Side-chain swaps in a minibinder against a Cof subfamily hydrolase

The binder covers a patch near the C-terminal end of its target, a gammaproteobacterial Cof subfamily protein of the haloacid dehalogenase superfamily. The patch consists of an exposed strand, the loops beside it and two flanking helices, and it mixes nonpolar side chains with charged ones. All structures and binding outcomes here are computed, not measured.

Target sequence: MYQLLALDLDGTSLKSDFTISPVLVDTVRVLSRSIPVLIVTGRHHTAAGPYYRELGLTTPAICCNGTYVYDYHQRAVLHHNAIEKSKAVQFLQLAEARHLKIVVYLQDAMLYSSERPVMHVARLAQWAEGFAGEVKPIIRQVDDFATEVDAAKHIWKFVVEGDEVDEFAQLPFIREHFTGEKSWSNRIDFASIGNTKGSALAELIKQKGIAAENVVAVGDHHNDISMLKMVGMGVAMKNADAGLKGHAKIITRNDNDNDHGVAELLYTLFPEYLKSSHPLGGQ

Starting binder, 68 residues: MTREEIEKKLEEMKKEMEEKYGDKVSIKVKASEENKKEVLKILKENPEEFEILEVEENFIVVVLRKKK

Modelled complex:
Amino acid sequence: MYQLLALDLDGTSLKSDFTISPVLVDTVRVLSRSIPVLIVTGRHHTAAGPYYRELGLTTPAICCNGTYVYDYHQRAVLHHNAIEKSKAVQFLQLAEARHLKIVVYLQDAMLYSSERPVMHVARLAQWAEGFAGEVKPIIRQVDDFATEVDAAKHIWKFVVEGDEVDEFAQLPFIREHFTGEKSWSNRIDFASIGNTKGSALAELIKQKGIAAENVVAVGDHHNDISMLKMVGMGVAMKNADAGLKGHAKIITRNDNDNDHGVAELLYTLFPEYLKSSHPLGGQ
Amino acid sequence: MTREEIEKKLEEMKKEMEEKYGDKVSIKVKASEENKKEVLKILKENPEEFEILEVEENFIVVVLRKKK
Repeated sequence: MYQLLALDLDGTSLKSDFTISPVLVDTVRVLSRSIPVLIVTGRHHTAAGPYYRELGLTTPAICCNGTYVYDYHQRAVLHHNAIEKSKAVQFLQLAEARHLKIVVYLQDAMLYSSERPVMHVARLAQWAEGFAGEVKPIIRQVDDFATEVDAAKHIWKFVVEGDEVDEFAQLPFIREHFTGEKSWSNRIDFASIGNTKGSALAELIKQKGIAAENVVAVGDHHNDISMLKMVGMGVAMKNADAGLKGHAKIITRNDNDNDHGVAELLYTLFPEYLKSSHPLGGQ
Repeated sequence: MTREEIEKKLEEMKKEMEEKYGDKVSIKVKASEENKKEVLKILKENPEEFEILEVEENFIVVVLRKKK
């Protein structure tokens, strides 16, 4: 009997237009009254926050691919493996010397340069304008990353974009101290070594006294491999990478753009909590 | 593996997956380099039971069709 659901956001719970289907929202809201439902995402907690609220979750979220765990109710980081400040300073020096485009993920904000705007940030900022007030993701332009990094409490990750990013990732210092996760053809996310969705999820379920065999995890991308391999029921989306599908126990019938994508499978996996209490979702 | 052994394994998988998940999943059929062509051939010969969605290096993704 499954006791916990771990959901990826982009490519899994989110449609390509960055919305969640009403069917999935309703299904998750019902399920989360009975069992823990966790967001496990590459996103900063301020960029995951609108979805966390929409899904009606009460659990901490695993953010930045396992770099930290954020509690939305306490508005606090529960634990983390942030980039050490000295390594972050050297990372910046290496990237800026190569004129690479950078986004810096800090404790409470995502930062980009007005001089060298990242195309990803323009899309993220446009998306963020669809939210208001306290749920709006925090994205700030800065003139000087070094000053911000020096003053920061936590540095979660760097996003680096450019034609030379693959060569940058191969620099000895970068390979030794950072894990790179490709997020687009010319864009890599860099975080401290050892941070995975799987390792963060394993720690959280251990603290809850839940055996990995009783966990369902759903994902779509290679950064989800660690958690799908670790849980008793690893689910890959129809739209997932072939590599992830190779590690999944089952694959969804429909992709993330289908209104019933993940939701219809949840009724099969969690029948104890979803059947007669939701007449439309039960059928 | 013989063709008969492959057919038996496919039938066992079909029954198990239908009972557990119905029509909510695509099924990952294991296919080694050595038996992949025979597995594909069997799946293609039974289009009323299987719809092939993807052919990958070490597995084939299929949908089980309902008999009625």

The binder's first strand pairs with the target backbone at I251, and the loop before it pairs at R253. Binder V25 rests against target I250 and L265, while binder E56 touches target A242. Each trial makes one swap in the parent sequence, meaning the best design up to that point, and is compared with it.

Trial 1 makes the swap E54→D in the binder's second strand, where the glutamate forms a salt bridge with target K245. The swap is predicted to harm binding. The variant cannot be placed on the target with confidence. Aspartate keeps the charge but is one methylene shorter, so it may struggle to reach the lysine.

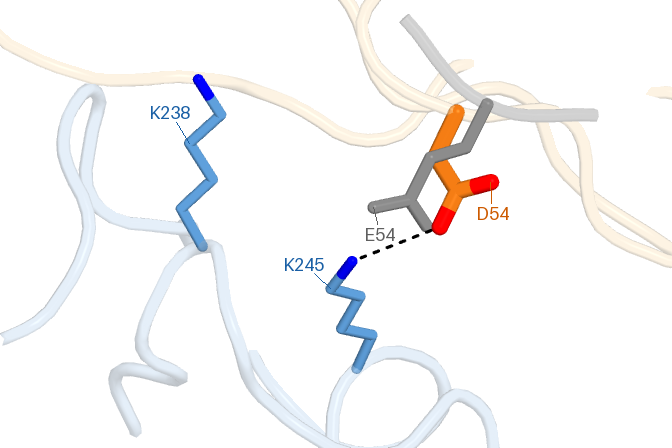
E54→D beside target K238 and K245, with the old side chain in gray, the new one in orange and target residues in blue. In every panel, a dashed line is a polar contact in that particular model; only those that persist from model to model count as bonds in the text.

Trial 2 tests K24→Y in the binder loop. The lysine pairs backbone to backbone with target R253 and lies against E264 and L265. In predicted binding, the variant falls far below the parent sequence. No reliable complex emerges. A rigid, neutral ring may be a poor substitute for a flexible, positive chain next to an acidic target residue.

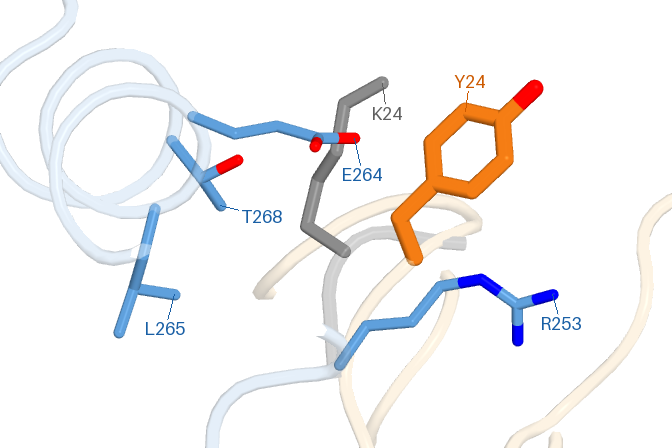
K24→Y with target R253, E264, L265 and T268.

Trial 3 moves to the binder's first helix with Y21→L, replacing a tyrosine that rests on target I250. The variant is predicted to bind much worse. Its position on the target is uncertain. Leucine is nonpolar and might seem a natural partner for isoleucine, but it lacks the reach and flat face of the ring, which probably matter here.

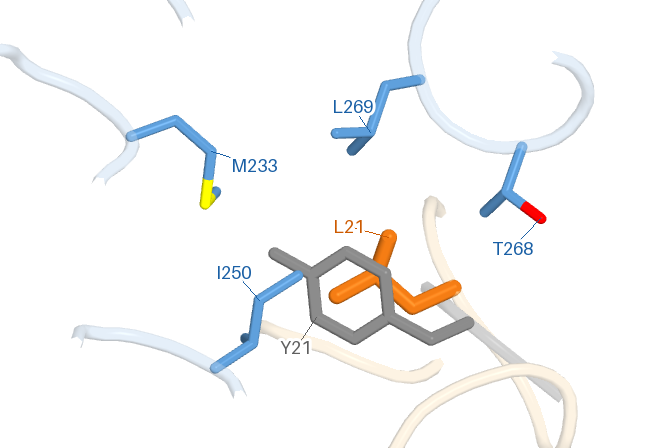
Y21→L with target M233, I250, T268 and L269.

Trial 4 introduces D23→T in the binder loop, where the aspartate makes a backbone hydrogen bond to target R253. After the swap, the binder is expected to lose affinity. Its bound arrangement is not well defined. Threonine removes a negative charge near the arginine, and its branched side chain may also disfavor the turn that positions the backbone.

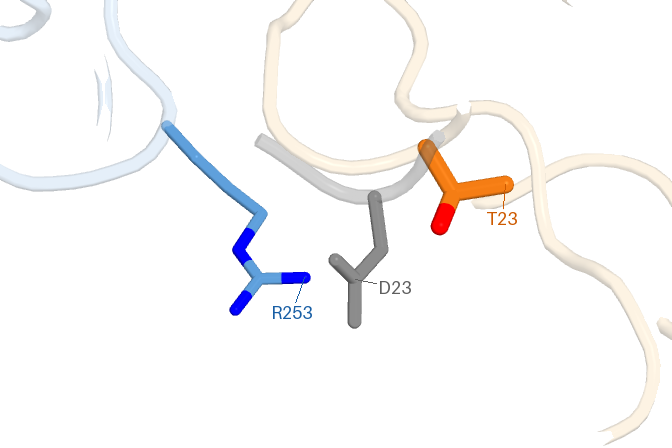
D23→T beside target R253.

Trial 5 applies Y21→I to the binder tyrosine that contacts target I250. The predicted effect on binding is very harmful. Again the complex is not modelled with confidence. Isoleucine, like leucine, offers a compact aliphatic group in place of a ring, which suggests that nonpolar character alone is not enough.

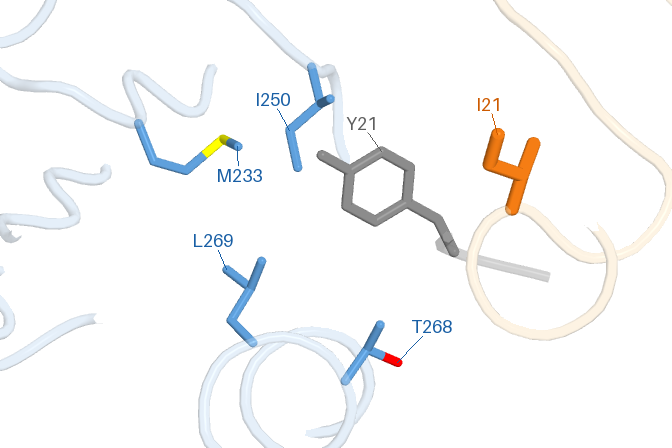
Y21→I laid onto the parent sequence's pose, with target M233, I250, T268 and L269.

Trial 6 tests K28→R in the binder's first strand. The lysine donates hydrogen bonds to the backbone of target K245, G246 and A248, where a helix ends. The variant's computed binding underperforms the parent sequence. No dependable placement is found. Helix ends expose carbonyl oxygens that can gather around a small ammonium group, and arginine's broad, planar tip may fit them poorly despite having the same charge.

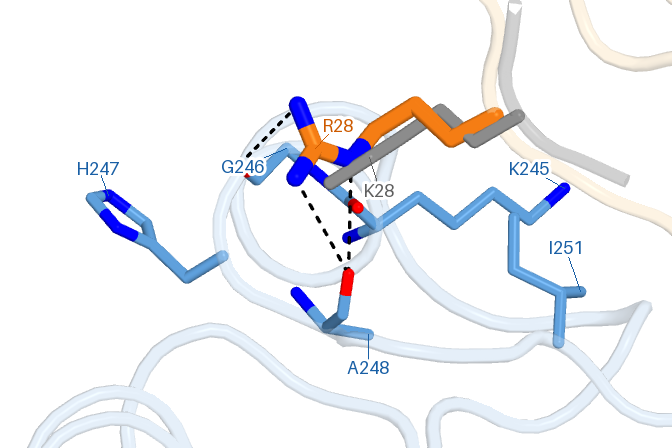
K28→R with target K245, G246, H247, A248 and I251.

Trial 7 makes the swap Y21→N, putting a small amide where the binder's ring meets target I250. The variant is predicted to bind worse, though the loss is smaller than with leucine or isoleucine. Its docking is uncertain as well. Loss of the ring is the likely common cause, but the contacts do not explain why a polar replacement costs less.

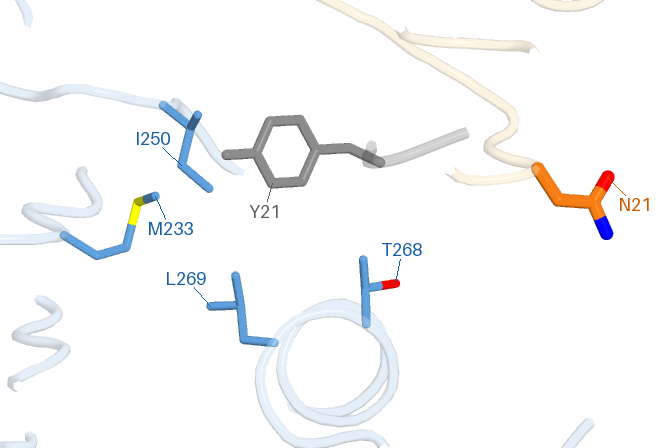
Y21→N superimposed on the parent sequence's pose, with target M233, I250, T268 and L269.

Trial 8 introduces K28→Y, replacing the binder lysine that bonds to the backbone of target K245, G246 and A248. A large loss of affinity is expected relative to the parent sequence. The variant has no trustworthy bound structure. Tyrosine is bulky and uncharged, and its hydroxyl probably cannot serve several backbone acceptors as the lysine does.

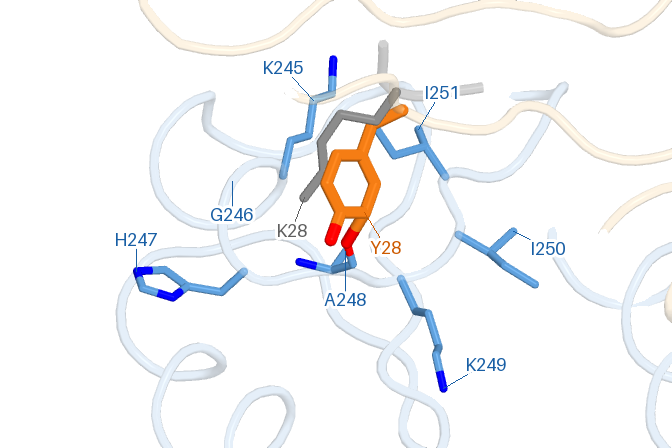
K28→Y beside the target stretch from K245 to I251.

Trial 9 tests V63→R in the binder's third strand, where the valine lies against target R253. The swap is predicted to benefit binding and is carried forward. The new arginine sits near target K238, a like-charge pairing that would normally be unfavorable, while binder D23 gains a salt bridge with R253. The benefit may therefore be indirect, with R253 settling toward the aspartate once the valine is gone.

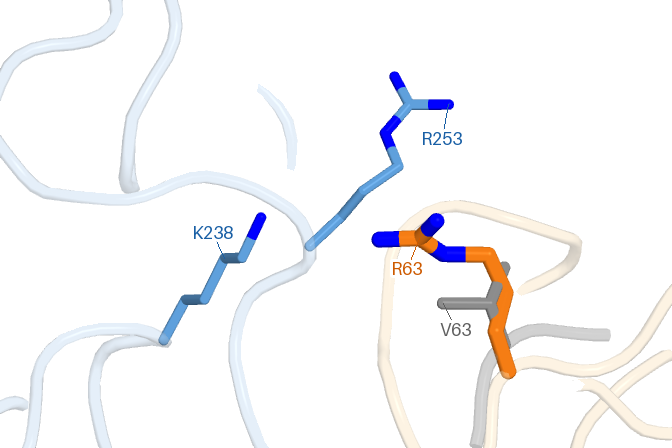
V63→R with target K238 and R253.

Trial 10 makes the swap M13→L in the binder's first helix, at a methionine with no consistent target contact. In predicted binding, the variant outperforms the parent sequence, and L13 joins R63 in the new parent. The leucine has no steady contact with the target either, so the interface does not account for the gain. Leucine favors helices and is less flexible than methionine, and it may steady the binder's own fold.

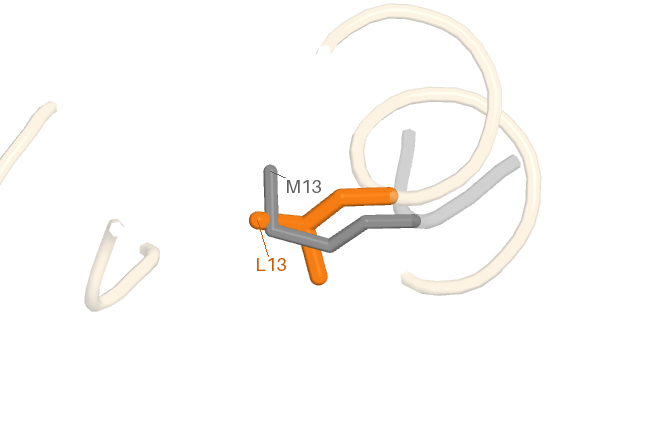
M13→L, with no target residue close enough to be drawn.

Trial 11 introduces F59→W in the binder's third strand. In the current parent sequence, the phenylalanine covers target A242, K245 and G246. The variant is predicted to bind far worse. Tryptophan keeps the contact with G246 but loses A242 and K245. The small alanine and glycine let a ring lie close to the target helix, and the larger indole apparently cannot settle there in the same way.

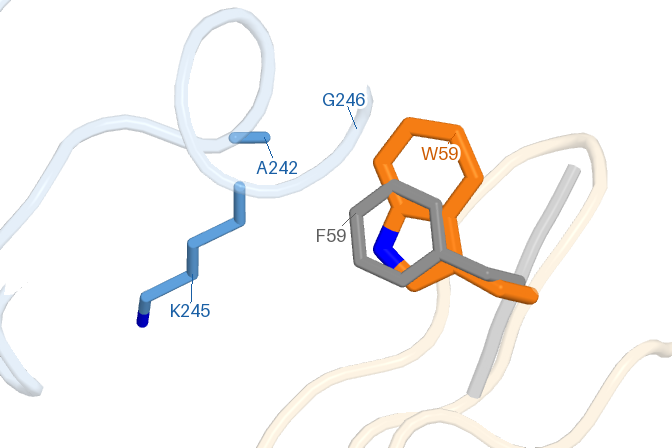
F59→W with target A242, K245 and G246.

Trial 12 tests V61→T on the same binder strand, where the valine sits against target I251. The binder is expected to lose much of its affinity. The complex is no longer predicted with confidence. Threonine has nearly the shape of valine but trades a methyl for a hydroxyl, so the likely cost is burying a polar group against a nonpolar partner.

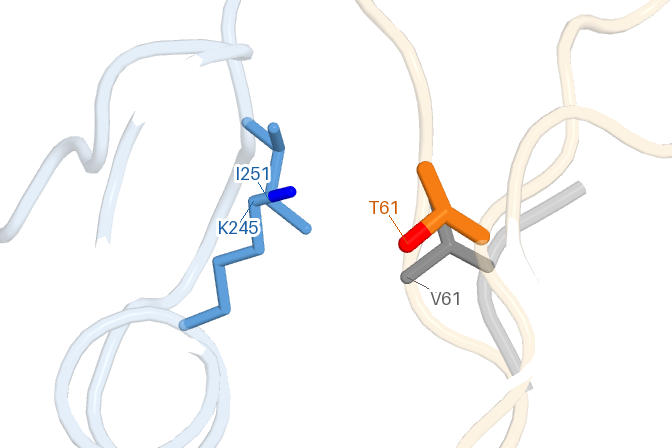
V61→T with target K245 and I251.

Trial 13 makes the swap Y21→R, placing a long, charged side chain where the binder's tyrosine contacts target I250. The swap is predicted to be strongly detrimental to binding. No convincing bound arrangement results. Arginine has reach but brings charge to a largely nonpolar spot. Taken with the leucine, isoleucine and asparagine variants, this points to a preference for the tyrosine ring.

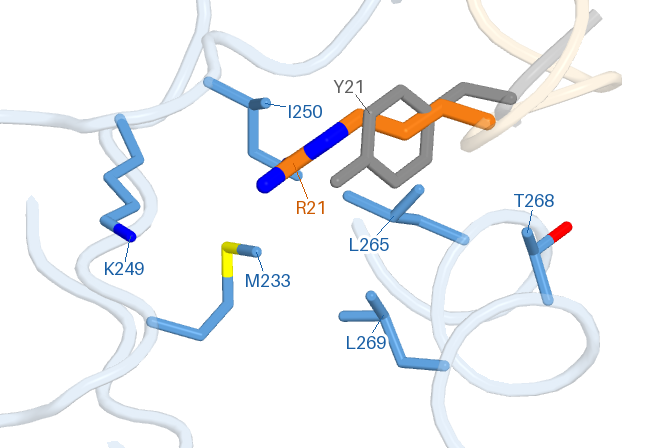
Y21→R overlaid on the parent sequence's pose, with nearby target residues including M233, I250, L265 and L269.

Trial 14 introduces K24→N. In the current parent sequence, this binder lysine pairs with the backbone of target R253 and touches E264. The variant's modelled binding falls well short of the parent's. Asparagine keeps the backbone pairing and forms a hydrogen bond to target T268, and binder Y21 picks up a contact with target L269. However, the E264 contact disappears, binder D23 loses its salt bridge, and binder R63 comes close to the like-charged R253. These changes around the loop seem to outweigh the new contacts.

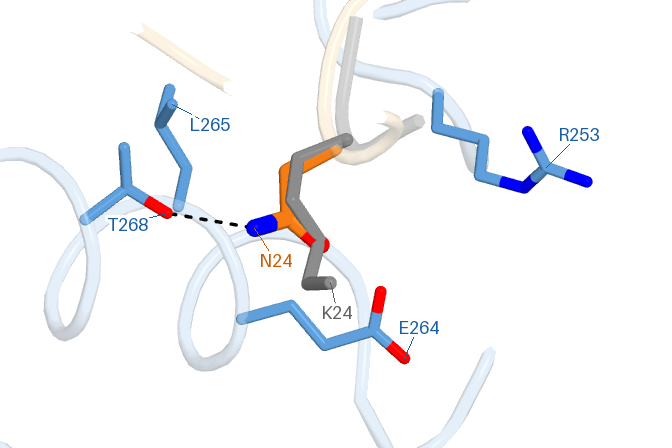
K24→N with target R253, E264, L265 and T268.

Trial 15 tests K24→R at the same binder lysine, which contacts target R253 and E264. The variant is predicted to bind worse, though less severely than with asparagine. Arginine also keeps the backbone pairing and bonds to T268 instead of touching E264, while binder D23 loses its backbone hydrogen bond to R253. Retaining length and positive charge may soften the loss compared with tyrosine or asparagine, but lysine appears to fit the loop best.

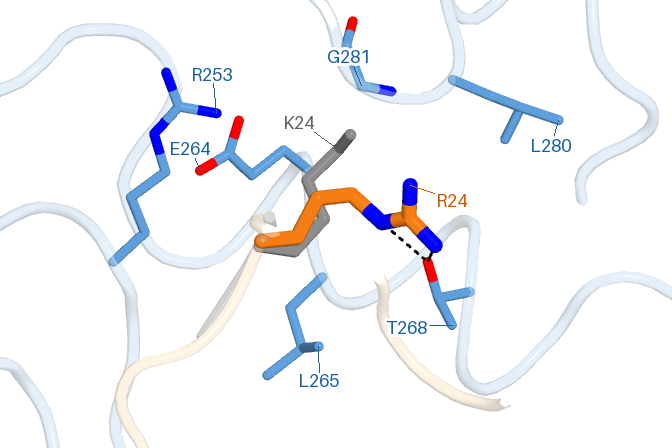
K24→R with nearby target residues including R253, E264, L265 and T268.

Trial 16 makes the swap S26→L in the binder's first strand. The serine pairs backbone to backbone with target I251 and also lies against that residue. The binder is expected to gain affinity, and the swap is kept alongside L13 and R63. Leucine preserves both interactions and extends to target K238 and R253. It probably fills space that serine leaves open, using the hydrocarbon stems of the two basic side chains as a nonpolar surface.

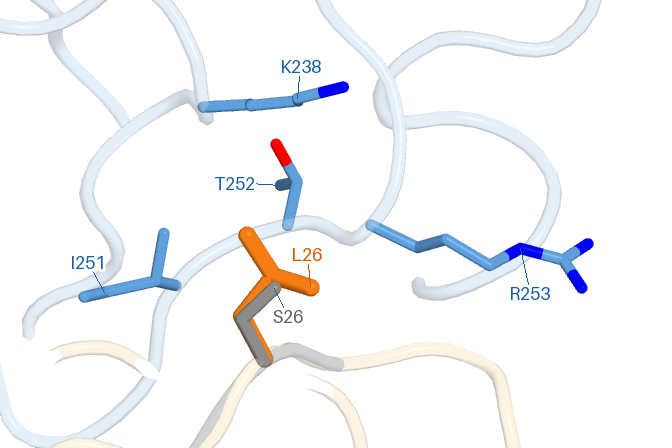
S26→L with target K238, I251, T252 and R253.

Trial 17 repeats K28→Y in the updated parent sequence, where the binder lysine bonds to the backbone of target K245, G246 and A248 and also touches I251. The predicted harm to binding is large. As before, the variant cannot be positioned reliably. The swaps accumulated elsewhere apparently do not compensate for removing the ammonium group from the helix end.

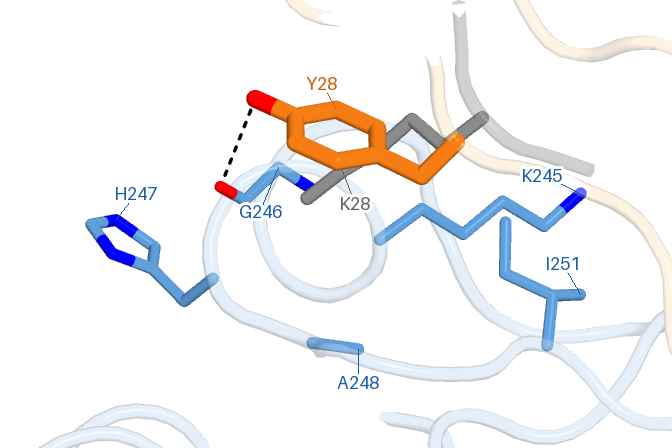
K28→Y in the updated binder, with target K245, G246, H247, A248 and I251.

The best design overall comes from trial 16 and carries M13→L, S26→L and V63→R. It is predicted to bind far better than the starting binder, and its interface is modelled with confidence.

Final binder sequence: MTREEIEKKLEELKKEMEEKYGDKVLIKVKASEENKKEVLKILKENPEEFEILEVEENFIVVRLRKKK

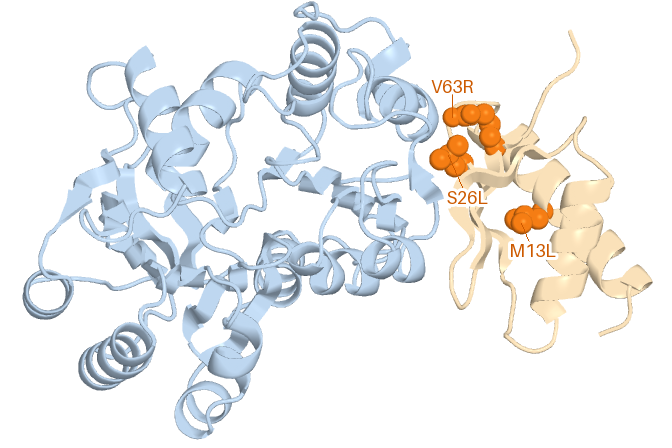
The whole final complex, with the target in pale blue, the binder in pale orange and the side chains that differ from the start as orange spheres.

For this target, the predictions favor a binder that pairs its backbone with target I251 and R253 and surrounds that pairing with closely fitted nonpolar side chains. Binder Y21 and the untested V25 cover target I250, binder L26 and V61 cover I251, and binder F59 lies over A242, K245 and G246. Position 21 favors tyrosine over the aliphatic, amide and charged replacements tried. Position 26 benefits from a larger nonpolar group, whereas extra bulk at 59 and a hydroxyl at 61 are best avoided.

The polar contacts appear to depend on shape as well as charge. The predictions favor binder K28 at the target's helix end, E54 reaching target K245, D23 beside target R253 and K24 against target E264. Even swaps that preserve charge lower predicted binding at 24, 28 and 54, and tyrosine is strongly disfavored at 24 and 28. Binder R63 and L13 are also favored, probably for indirect reasons, so a nearby like charge or a lack of target contact does not by itself rule out a useful swap.